# Mutating an antibody Fv against a Methanomicrobiales zinc-finger protein

The target is a transcription factor zinc-finger domain-containing protein from Methanomicrobiales: MNGVNSCPRCSGHAVFKIEPSGRSHKSGYFQCPNCGLKLGEVVATNAVPDSAIQEYAAISWDRKAQRWRPEDE

The starting Fv, with its heavy chain (HC) and light chain (LC) each numbered sequentially: VH: EVQLVQSGAEVKKPGSSVKVSCKASGYTLTRNLIHWVRQAPGQSLEWIGYIDPYNGKTDYNQKFKNRATLTVDNPTNTAYMELSSLRSEDTAFYYCVNFGHNSAYWGQGTLVTVSS VL: DIQLTQSPSTLSASVGDRVTITCRASESLSYNGYNYLTWFQQKPGKAPKLLMYAASKLASGVPSRFSGSGSGTEFTLTISSLQPDDFATYYCQQYKDLSRSFGQGTKVEVK

Structure prediction before any mutation:
Amino acid sequence: MNGVNSCPRCSGHAVFKIEPSGRSHKSGYFQCPNCGLKLGEVVATNAVPDSAIQEYAAISWDRKAQRWRPEDE
Amino acid sequence: EVQLVQSGAEVKKPGSSVKVSCKASGYTLTRNLIHWVRQAPGQSLEWIGYIDPYNGKTDYNQKFKNRATLTVDNPTNTAYMELSSLRSEDTAFYYCVNFGHNSAYWGQGTLVTVSS
Amino acid sequence: DIQLTQSPSTLSASVGDRVTITCRASESLSYNGYNYLTWFQQKPGKAPKLLMYAASKLASGVPSRFSGSGSGTEFTLTISSLQPDDFATYYCQQYKDLSRSFGQGTKVEVK
């Protein structure tokens, strides 16, 4: 998986991030580091490989990015 | 044309506060983050923090976290930075900035001078 | 926090010289083939001006004598033949996360 579609807010290039979510879980998501838009968060147990979380988060980012709309448009 | 126009220079006494405004034109403020950056005369650029005008989220450089407050007023398309408990080392040019993924729009800068 | 260190801090050069400035990051600024590093030029009394983004891409209106390279934690800005307009201070900046860390600056001054 080489990446995700461009950020729908600012056309930037999103980065996968993974963080602890309590002691037994972790949260993976893509976030645009230019404008902060965060899409496609996946929470899983620590036993799930990060690469699997990234795959799910990437699919979710692309799907949500197609439907994203700025509130003031 | 995208522009960020800041309020004028300020002279402040130690211990007081300053609030700098940054009015955007040529785009709607909620379309990107507004960053604040300062530069003491002859010194390096120093990041203060950002605000996301879309949802009001902020984050700050740890150095400023207890003294800086970033806000927006979306109806007037204006961002604000307030810095409290001013000291002489806060004397600097303060800039608001829109960092695009392939562009950067800087305000003209606001000189804040802190002296007794 | 991602820290950026530039070298040298000050550089004396003459018109026509090839100038190279280095920026090192405390962690990788690369992801999926993209480098989250920006170069700014600043002249006294003015706001910084965007020179390069994505480490190697010229911003609009920037002369081709400027070039950028690097990946991971080490990046360079090169001026192939220094012109009088190029005497300024140069800053690298990371944008891989929402913070905007800057290098301490490199002043390019007349020899």

Every structure here, and every gain or loss in binding, is a computational estimate and not a measurement.

## HC L33Q/LC Y36N

The starting design is the first reference. Its HC L33 rests on target C35, while LC Y36 lies against target H13, V15 and P33 and hydrogen-bonds to the H13 backbone. Is predicted binding diminished in this variant?

Yes, greatly, and no reliable complex emerges. These polar replacements probably give up useful nonpolar contact, though either could be responsible.

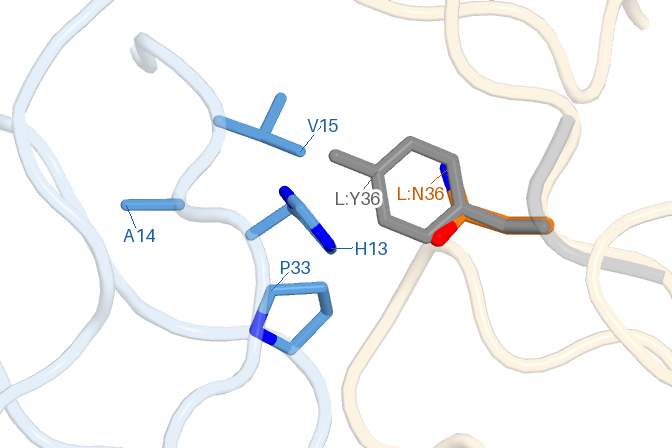
LC Y36N near target H13, V15 and P33, overlaid on the reference pose, with the old side chain gray, the new one orange and target residues blue. These views use one predicted model apiece and draw its polar contacts as dashes; the discussion ignores those that don't recur across predictions.

## HC F99M/LC L98F

HC F99 makes a backbone hydrogen bond to target N34, and LC L98 sits against target P33 and G36. Is this variant a worse predicted binder than the reference?

Yes, far worse. Its placement on the target is uncertain, so contacts cannot explain why swapping these hydrophobic residues costs so much.

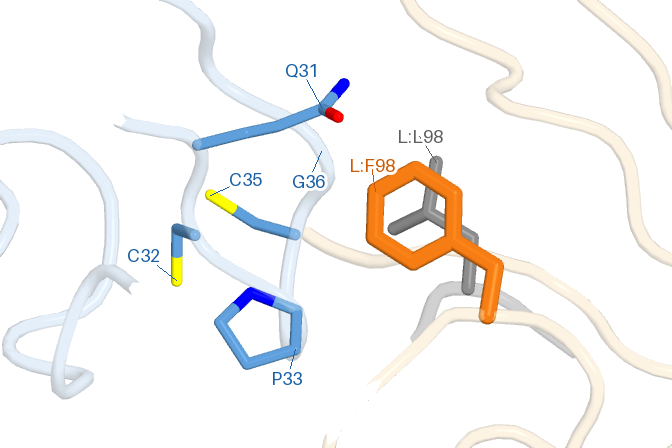
LC L98F beside target Q31, P33 and G36.

## HC L33P/LC D97F

HC L33 contacts target C35, whereas LC D97 only grazes target K17 and P33. Do these mutations compromise modelled recognition?

Yes, severely, leaving no dependable pose. Proline may distort CDR-H1, but the new aromatic ring could also contribute.

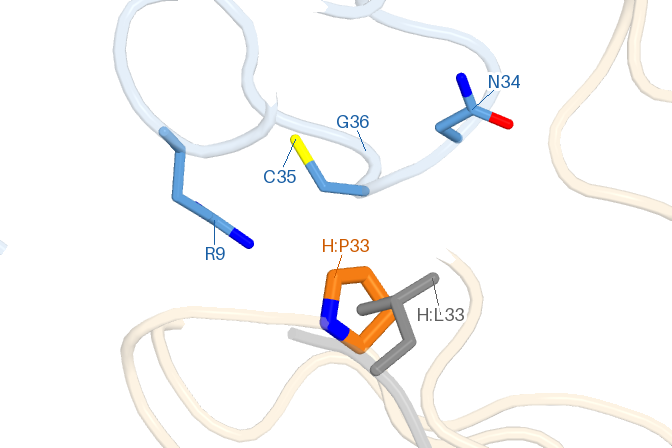
HC L33P beside target N34, C35 and G36.

## HC N32L/LC D97E

HC N32 brushes target R9, N34 and C35, and LC D97 remains at the fringe near target K17 and P33. Compared with the reference, does this variant have improved predicted binding?

Yes, and it becomes the reference. HC L32 nestles against target C10, N34 and C35, while LC E97 makes no lasting contact. HC L33 and G100 gain backbone hydrogen bonds to target N34, although HC T30, R31 and D52 lose their polar links to target R9. Leucine's fit against the cysteine-rich surface is the likelier cause, but it is not tested alone.

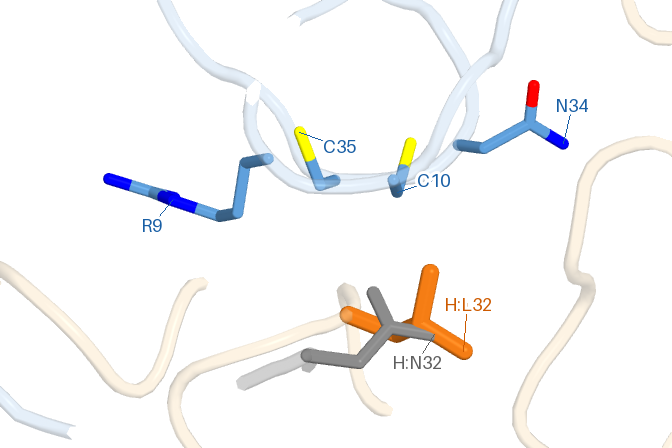
HC N32L among target R9, C10, N34 and C35.

## LC Y34N/Y36L

Both tyrosines lean on target H13. LC Y36 also covers target V15 and P33 and hydrogen-bonds to the backbone of target H13 and A14. What does replacing them do to predicted affinity?

It reduces it sharply. LC N34 loses steady contact, and LC L36 retains only target V15. LC Y31 gains a bond to the target F16 backbone but leaves F30, and HC H101 loses its bond to target C10. The smaller side chains apparently cannot replace the rings and the LC Y36 hydroxyl.

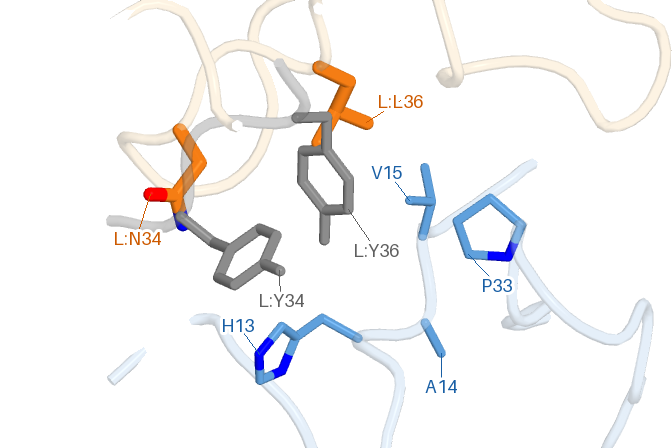
LC Y34N/Y36L beside target H13, A14, V15 and P33.

## HC G100Y/LC L98F

HC G100 bonds through its backbone to target N34, and LC L98 now touches target Q31 and P33. Would these mutations disrupt binding in the model?

Yes, badly, and the complex cannot be placed with confidence. A tyrosine may crowd the close backbone approach that glycine allows, though LC L98F is again a suspect.

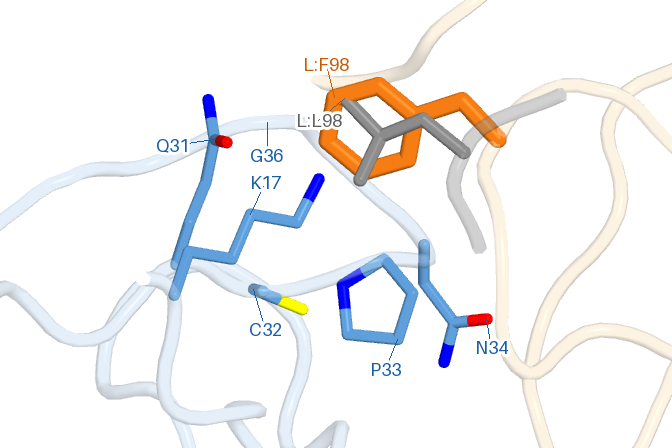
LC L98F near target Q31, P33 and N34.

## HC H101P/LC G33N

HC H101 lies over target S11 and G12 and hydrogen-bonds to the target C10 backbone. LC G33 has no persistent partner. Is predicted binding diminished in this variant?

No, it is enhanced, and both mutations carry forward. HC P101 gives up the hydrogen bond but keeps target S11 and G12 and also presses on N34. LC N33 stays clear of the target. Proline's compact ring may fit this turn and stiffen CDR-H3, though an indirect LC effect remains possible.

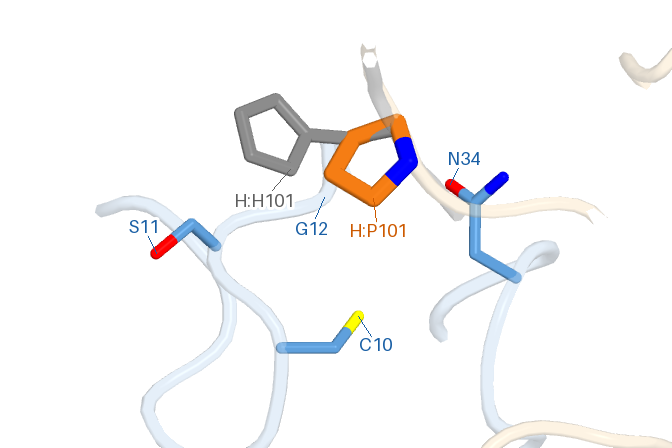
HC H101P against target C10, S11, G12 and N34.

## LC L98F/R100G

LC L98 contacts target Q31 and P33, and LC R100 hydrogen-bonds to the target P33 backbone. Is this variant expected to bind worse than the reference?

Yes, much worse. LC F98 keeps those neighbors and adds target K17, but LC G100 no longer reaches the target. Losing arginine's hydrogen bond probably hurts, and every variant with LC L98F so far has also fared poorly.

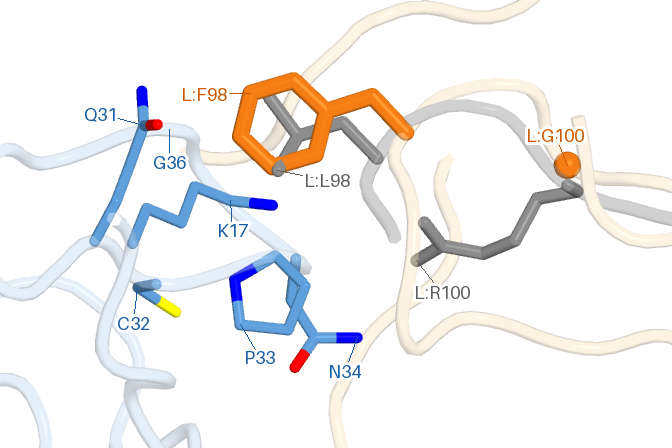
LC L98F/R100G near target K17, Q31 and P33.

## HC L32H/G100H

HC L32 fits against target C10, N34 and C35, while the HC G100 backbone bonds to target N34. Do histidines here compromise predicted recognition?

Yes, it is compromised. HC H32 merely skims target R9, and HC H100 skims target N34. HC L33 loses its hold on N34, and HC Y54 its bond to target E73. A restored salt bridge from HC D52 to target R9 does not compensate, which suggests that the close fit around N34 matters more.

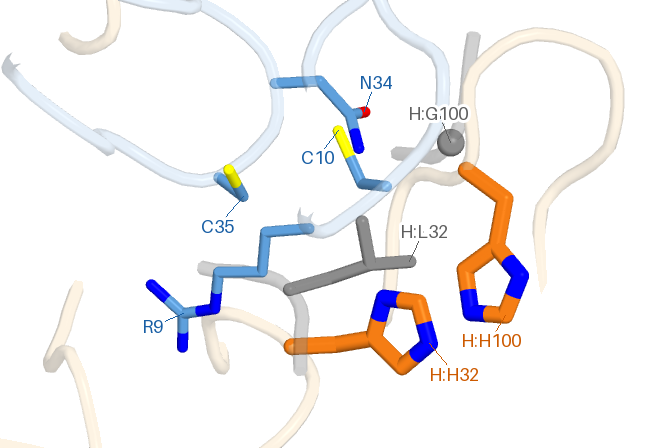
HC L32H/G100H around target R9, C10, N34 and C35.

## HC L33I/LC Y31F/LC K96G

HC L33 touches target N34 and C35, with a backbone-to-backbone bond to N34. LC Y31 covers target V15, F16 and F30 and hydrogen-bonds to target Q54, while LC K96 meets V15. Does this variant improve on the reference's computed binding?

No, it declines steeply. HC I33 keeps only target C35, and HC L32 and F99 also let go of target N34. LC F31 preserves the ring contacts but lacks the hydroxyl for target Q54, and LC G96 makes only faint contact. Isoleucine's branching near the backbone may unsettle the N34 site, but the losses cannot be apportioned.

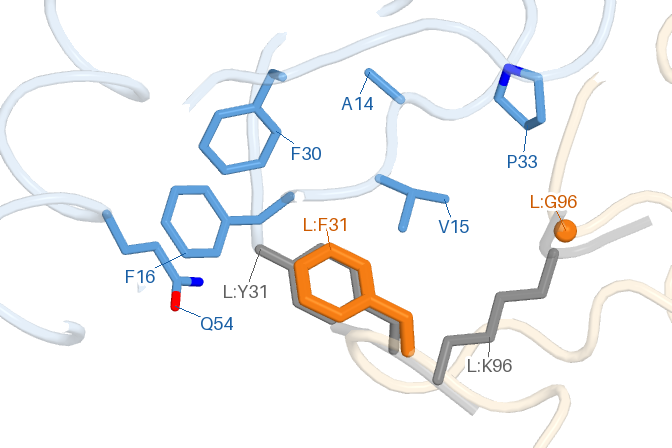
LC Y31F/K96G near target V15, F16, F30 and Q54.

## HC F99D/LC Y31F/LC N32D

The HC F99 backbone bonds to target N34, LC Y31 spans target V15, F16, F30 and Q54, and LC N32 touches target G3. What do these mutations do to expected affinity?

They lower it greatly, and no trustworthy pose remains. The tyrosine hydroxyl is missing again, but the effects of the new aspartates are unresolved.

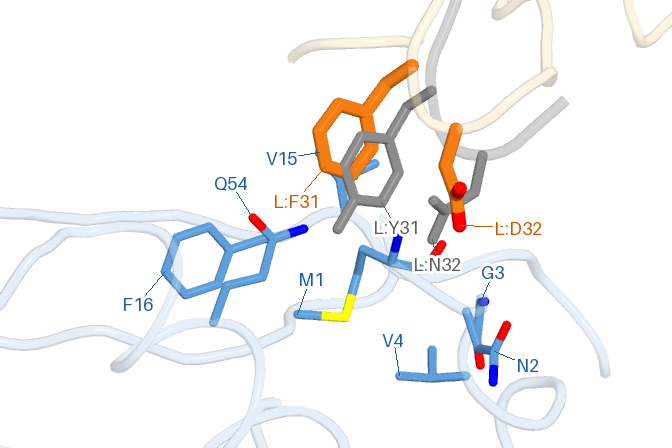
LC Y31F/N32D overlaid on the reference pose, near target G3, V15, F16 and Q54.

## HC Y54Q/HC F99E/LC N32P

HC Y54 lies against target E73 and bonds to its backbone. HC F99 makes its backbone bond to target N34, and LC N32 contacts target G3. Would this combination disrupt predicted binding?

No, it enhances it, giving a new reference. HC Q54 rests on target R9 and hydrogen-bonds to target E73, HC E99 keeps the backbone bond, and LC P32 covers target N2 as well as G3. The added contacts plausibly help, though no single mutation can be credited. Contacts do not explain why glutamate is accepted at HC 99 when the methionine and aspartate variants fare poorly.

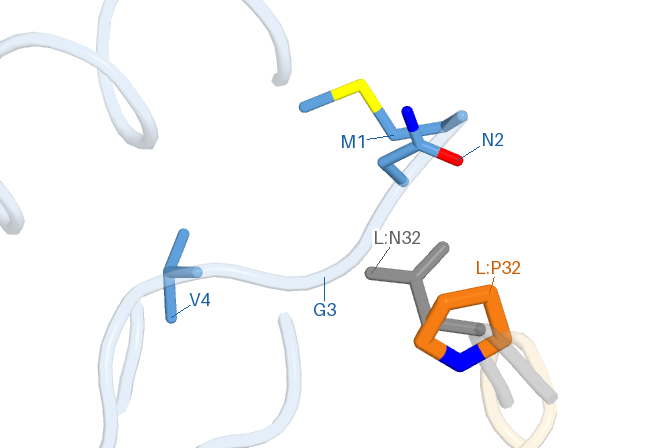
LC N32P beside target M1, N2, G3 and V4.

## HC R31N/LC P32S

HC R31 lightly touches target R9, C10, C35 and P70, and LC P32 sits on target N2 and G3. Is modelled binding diminished in this variant?

Yes, markedly. HC N31 remains peripheral and loses target P70. LC S32 hydrogen-bonds to the backbone of target N2 and G3 but stays snug only against N2. Proline's rigidity or arginine's charge may matter, but the contacts alone hardly explain so large a drop.

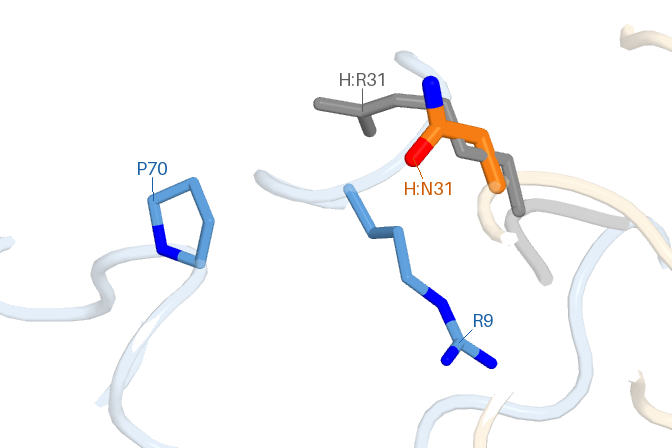
HC R31N near target R9 and P70.

## LC L98N/R100G

LC L98 rests on target Q31 and P33, and LC R100 bonds to the target P33 backbone. Is this variant a worse predicted binder than the reference?

Yes, by a wide margin, and its pose is unreliable. Removing both a nonpolar contact and a hydrogen-bond donor probably loosens the hold of CDR-L3 on target P33.

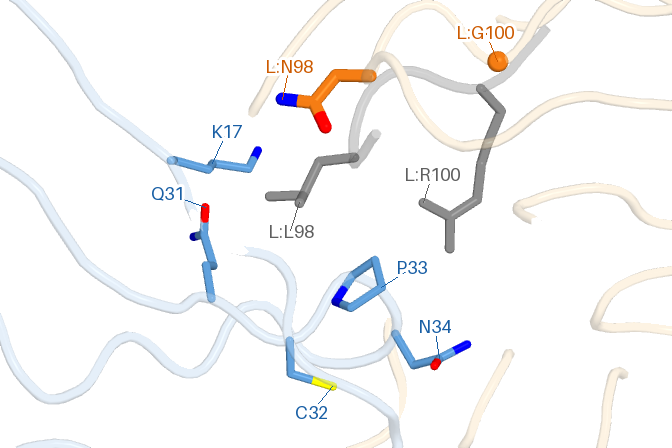
LC L98N/R100G overlaid on the reference pose, near target Q31, P33 and N34.

## HC T30S/L33A/P101H

HC T30 just reaches target R9. HC L33 covers target N34, C35 and G36, and HC P101 covers target C10, S11, G12 and N34. Do these mutations compromise computed recognition?

Yes, heavily. HC S30 makes no steady contact, HC A33 retains only the backbone bond to target N34, and HC H101 keeps only target S11 and G12. The salt bridge from HC D52 to target R9 returns, again without rescue. Lost side-chain contact around N34 is the likely cost.

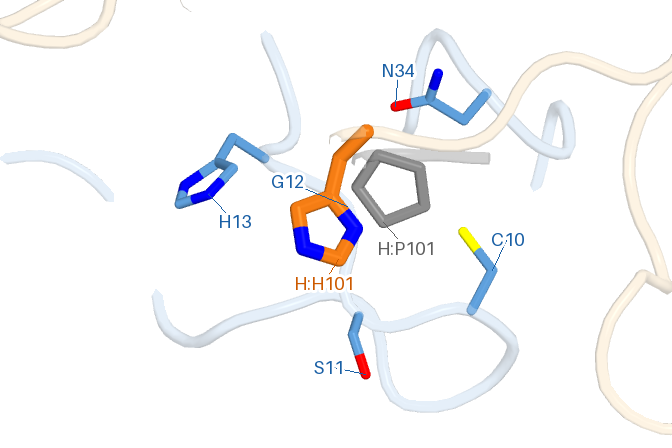
HC P101H beside target C10, S11, G12 and N34.

## HC R31K/HC L33I/LC Y31R

HC R31 skirts target R9, C10, C35 and P70, HC L33 holds target N34 through G36, and LC Y31 engages target V15, F16, F30 and Q54. Is predicted binding improved over the reference?

No, it falls far below, with no convincing complex. Arginine seems poorly suited to that hydrophobic patch, and HC L33I has already appeared in a poor variant.

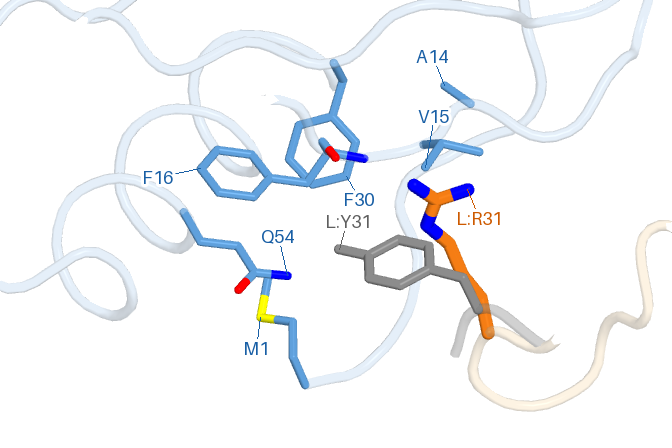
LC Y31R overlaid on the reference pose, near target V15, F16, F30 and Q54.

## HC L32G/HC G100S/LC Y31L

HC L32 contacts target C10 and N34, the HC G100 backbone bonds to N34, and LC Y31 lies on target V15, F16 and F30 while bonding to target Q54. What happens to predicted affinity?

It drops sharply, and the binding mode becomes uncertain. Removing the HC leucine, enlarging the glycine and losing the tyrosine could each contribute.

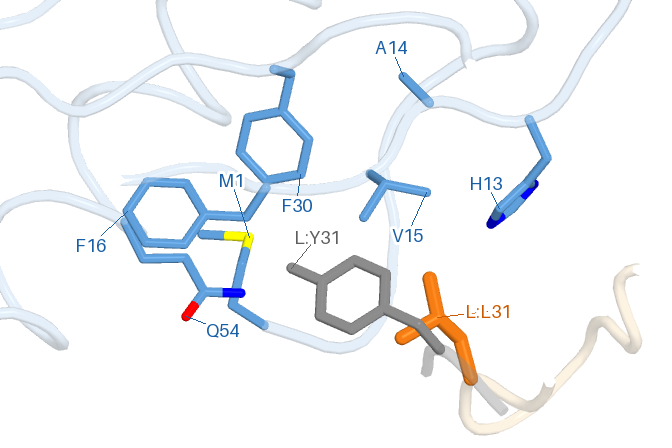
LC Y31L near target V15, F16, F30 and Q54.

## What does this target want from a binder?

The best design carries HC N32L/Y54Q/F99E/H101P and LC N32P/G33N/D97E. It has a confidently modelled interface and is predicted to bind far better than the start.

Its sequence: VH: EVQLVQSGAEVKKPGSSVKVSCKASGYTLTRLLIHWVRQAPGQSLEWIGYIDPQNGKTDYNQKFKNRATLTVDNPTNTAYMELSSLRSEDTAFYYCVNEGPNSAYWGQGTLVTVSS VL: DIQLTQSPSTLSASVGDRVTITCRASESLSYPNYNYLTWFQQKPGKAPKLLMYAASKLASGVPSRFSGSGSGTEFTLTISSLQPDDFATYYCQQYKELSRSFGQGTKVEVK

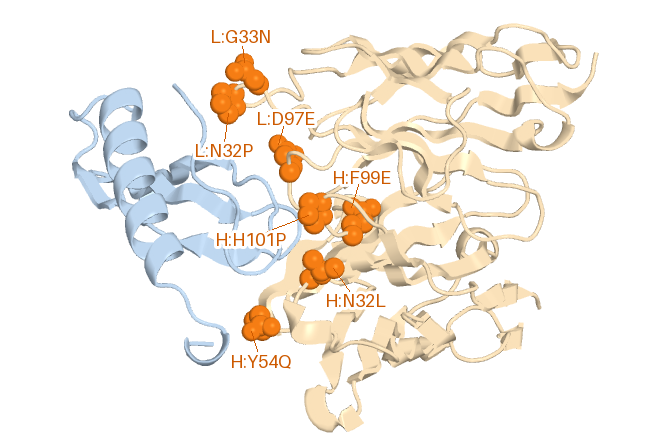
The final complex, with the target pale blue, the binder pale orange and side chains that differ from the start as orange spheres.

Because mutations always come in groups, each preference is an inference. The predictions favor a close fit around target N34 and the nearby cysteines: leucines at HC 32 and 33, glycine at HC 100 and proline at HC 101, with backbone hydrogen bonds to N34 from HC 33, 99 and 100. The best design also has glutamate at HC 99 and a polar glutamine at HC 54 between target R9 and E73.

On the LC, they favor Y31 for both its ring on target V15, F16 and F30 and its hydroxyl toward target Q54. LC Y34 and Y36 cover target H13, LC K96 meets target V15, and LC P32 rests on target N2 and G3. Target P33 suits leucine at LC 98, with LC R100 bonding to its backbone.

The predictions argue against replacing these leucines and tyrosines, even conservatively, enlarging HC G100, removing LC R100, or trading the fit around target N34 for a salt bridge to target R9.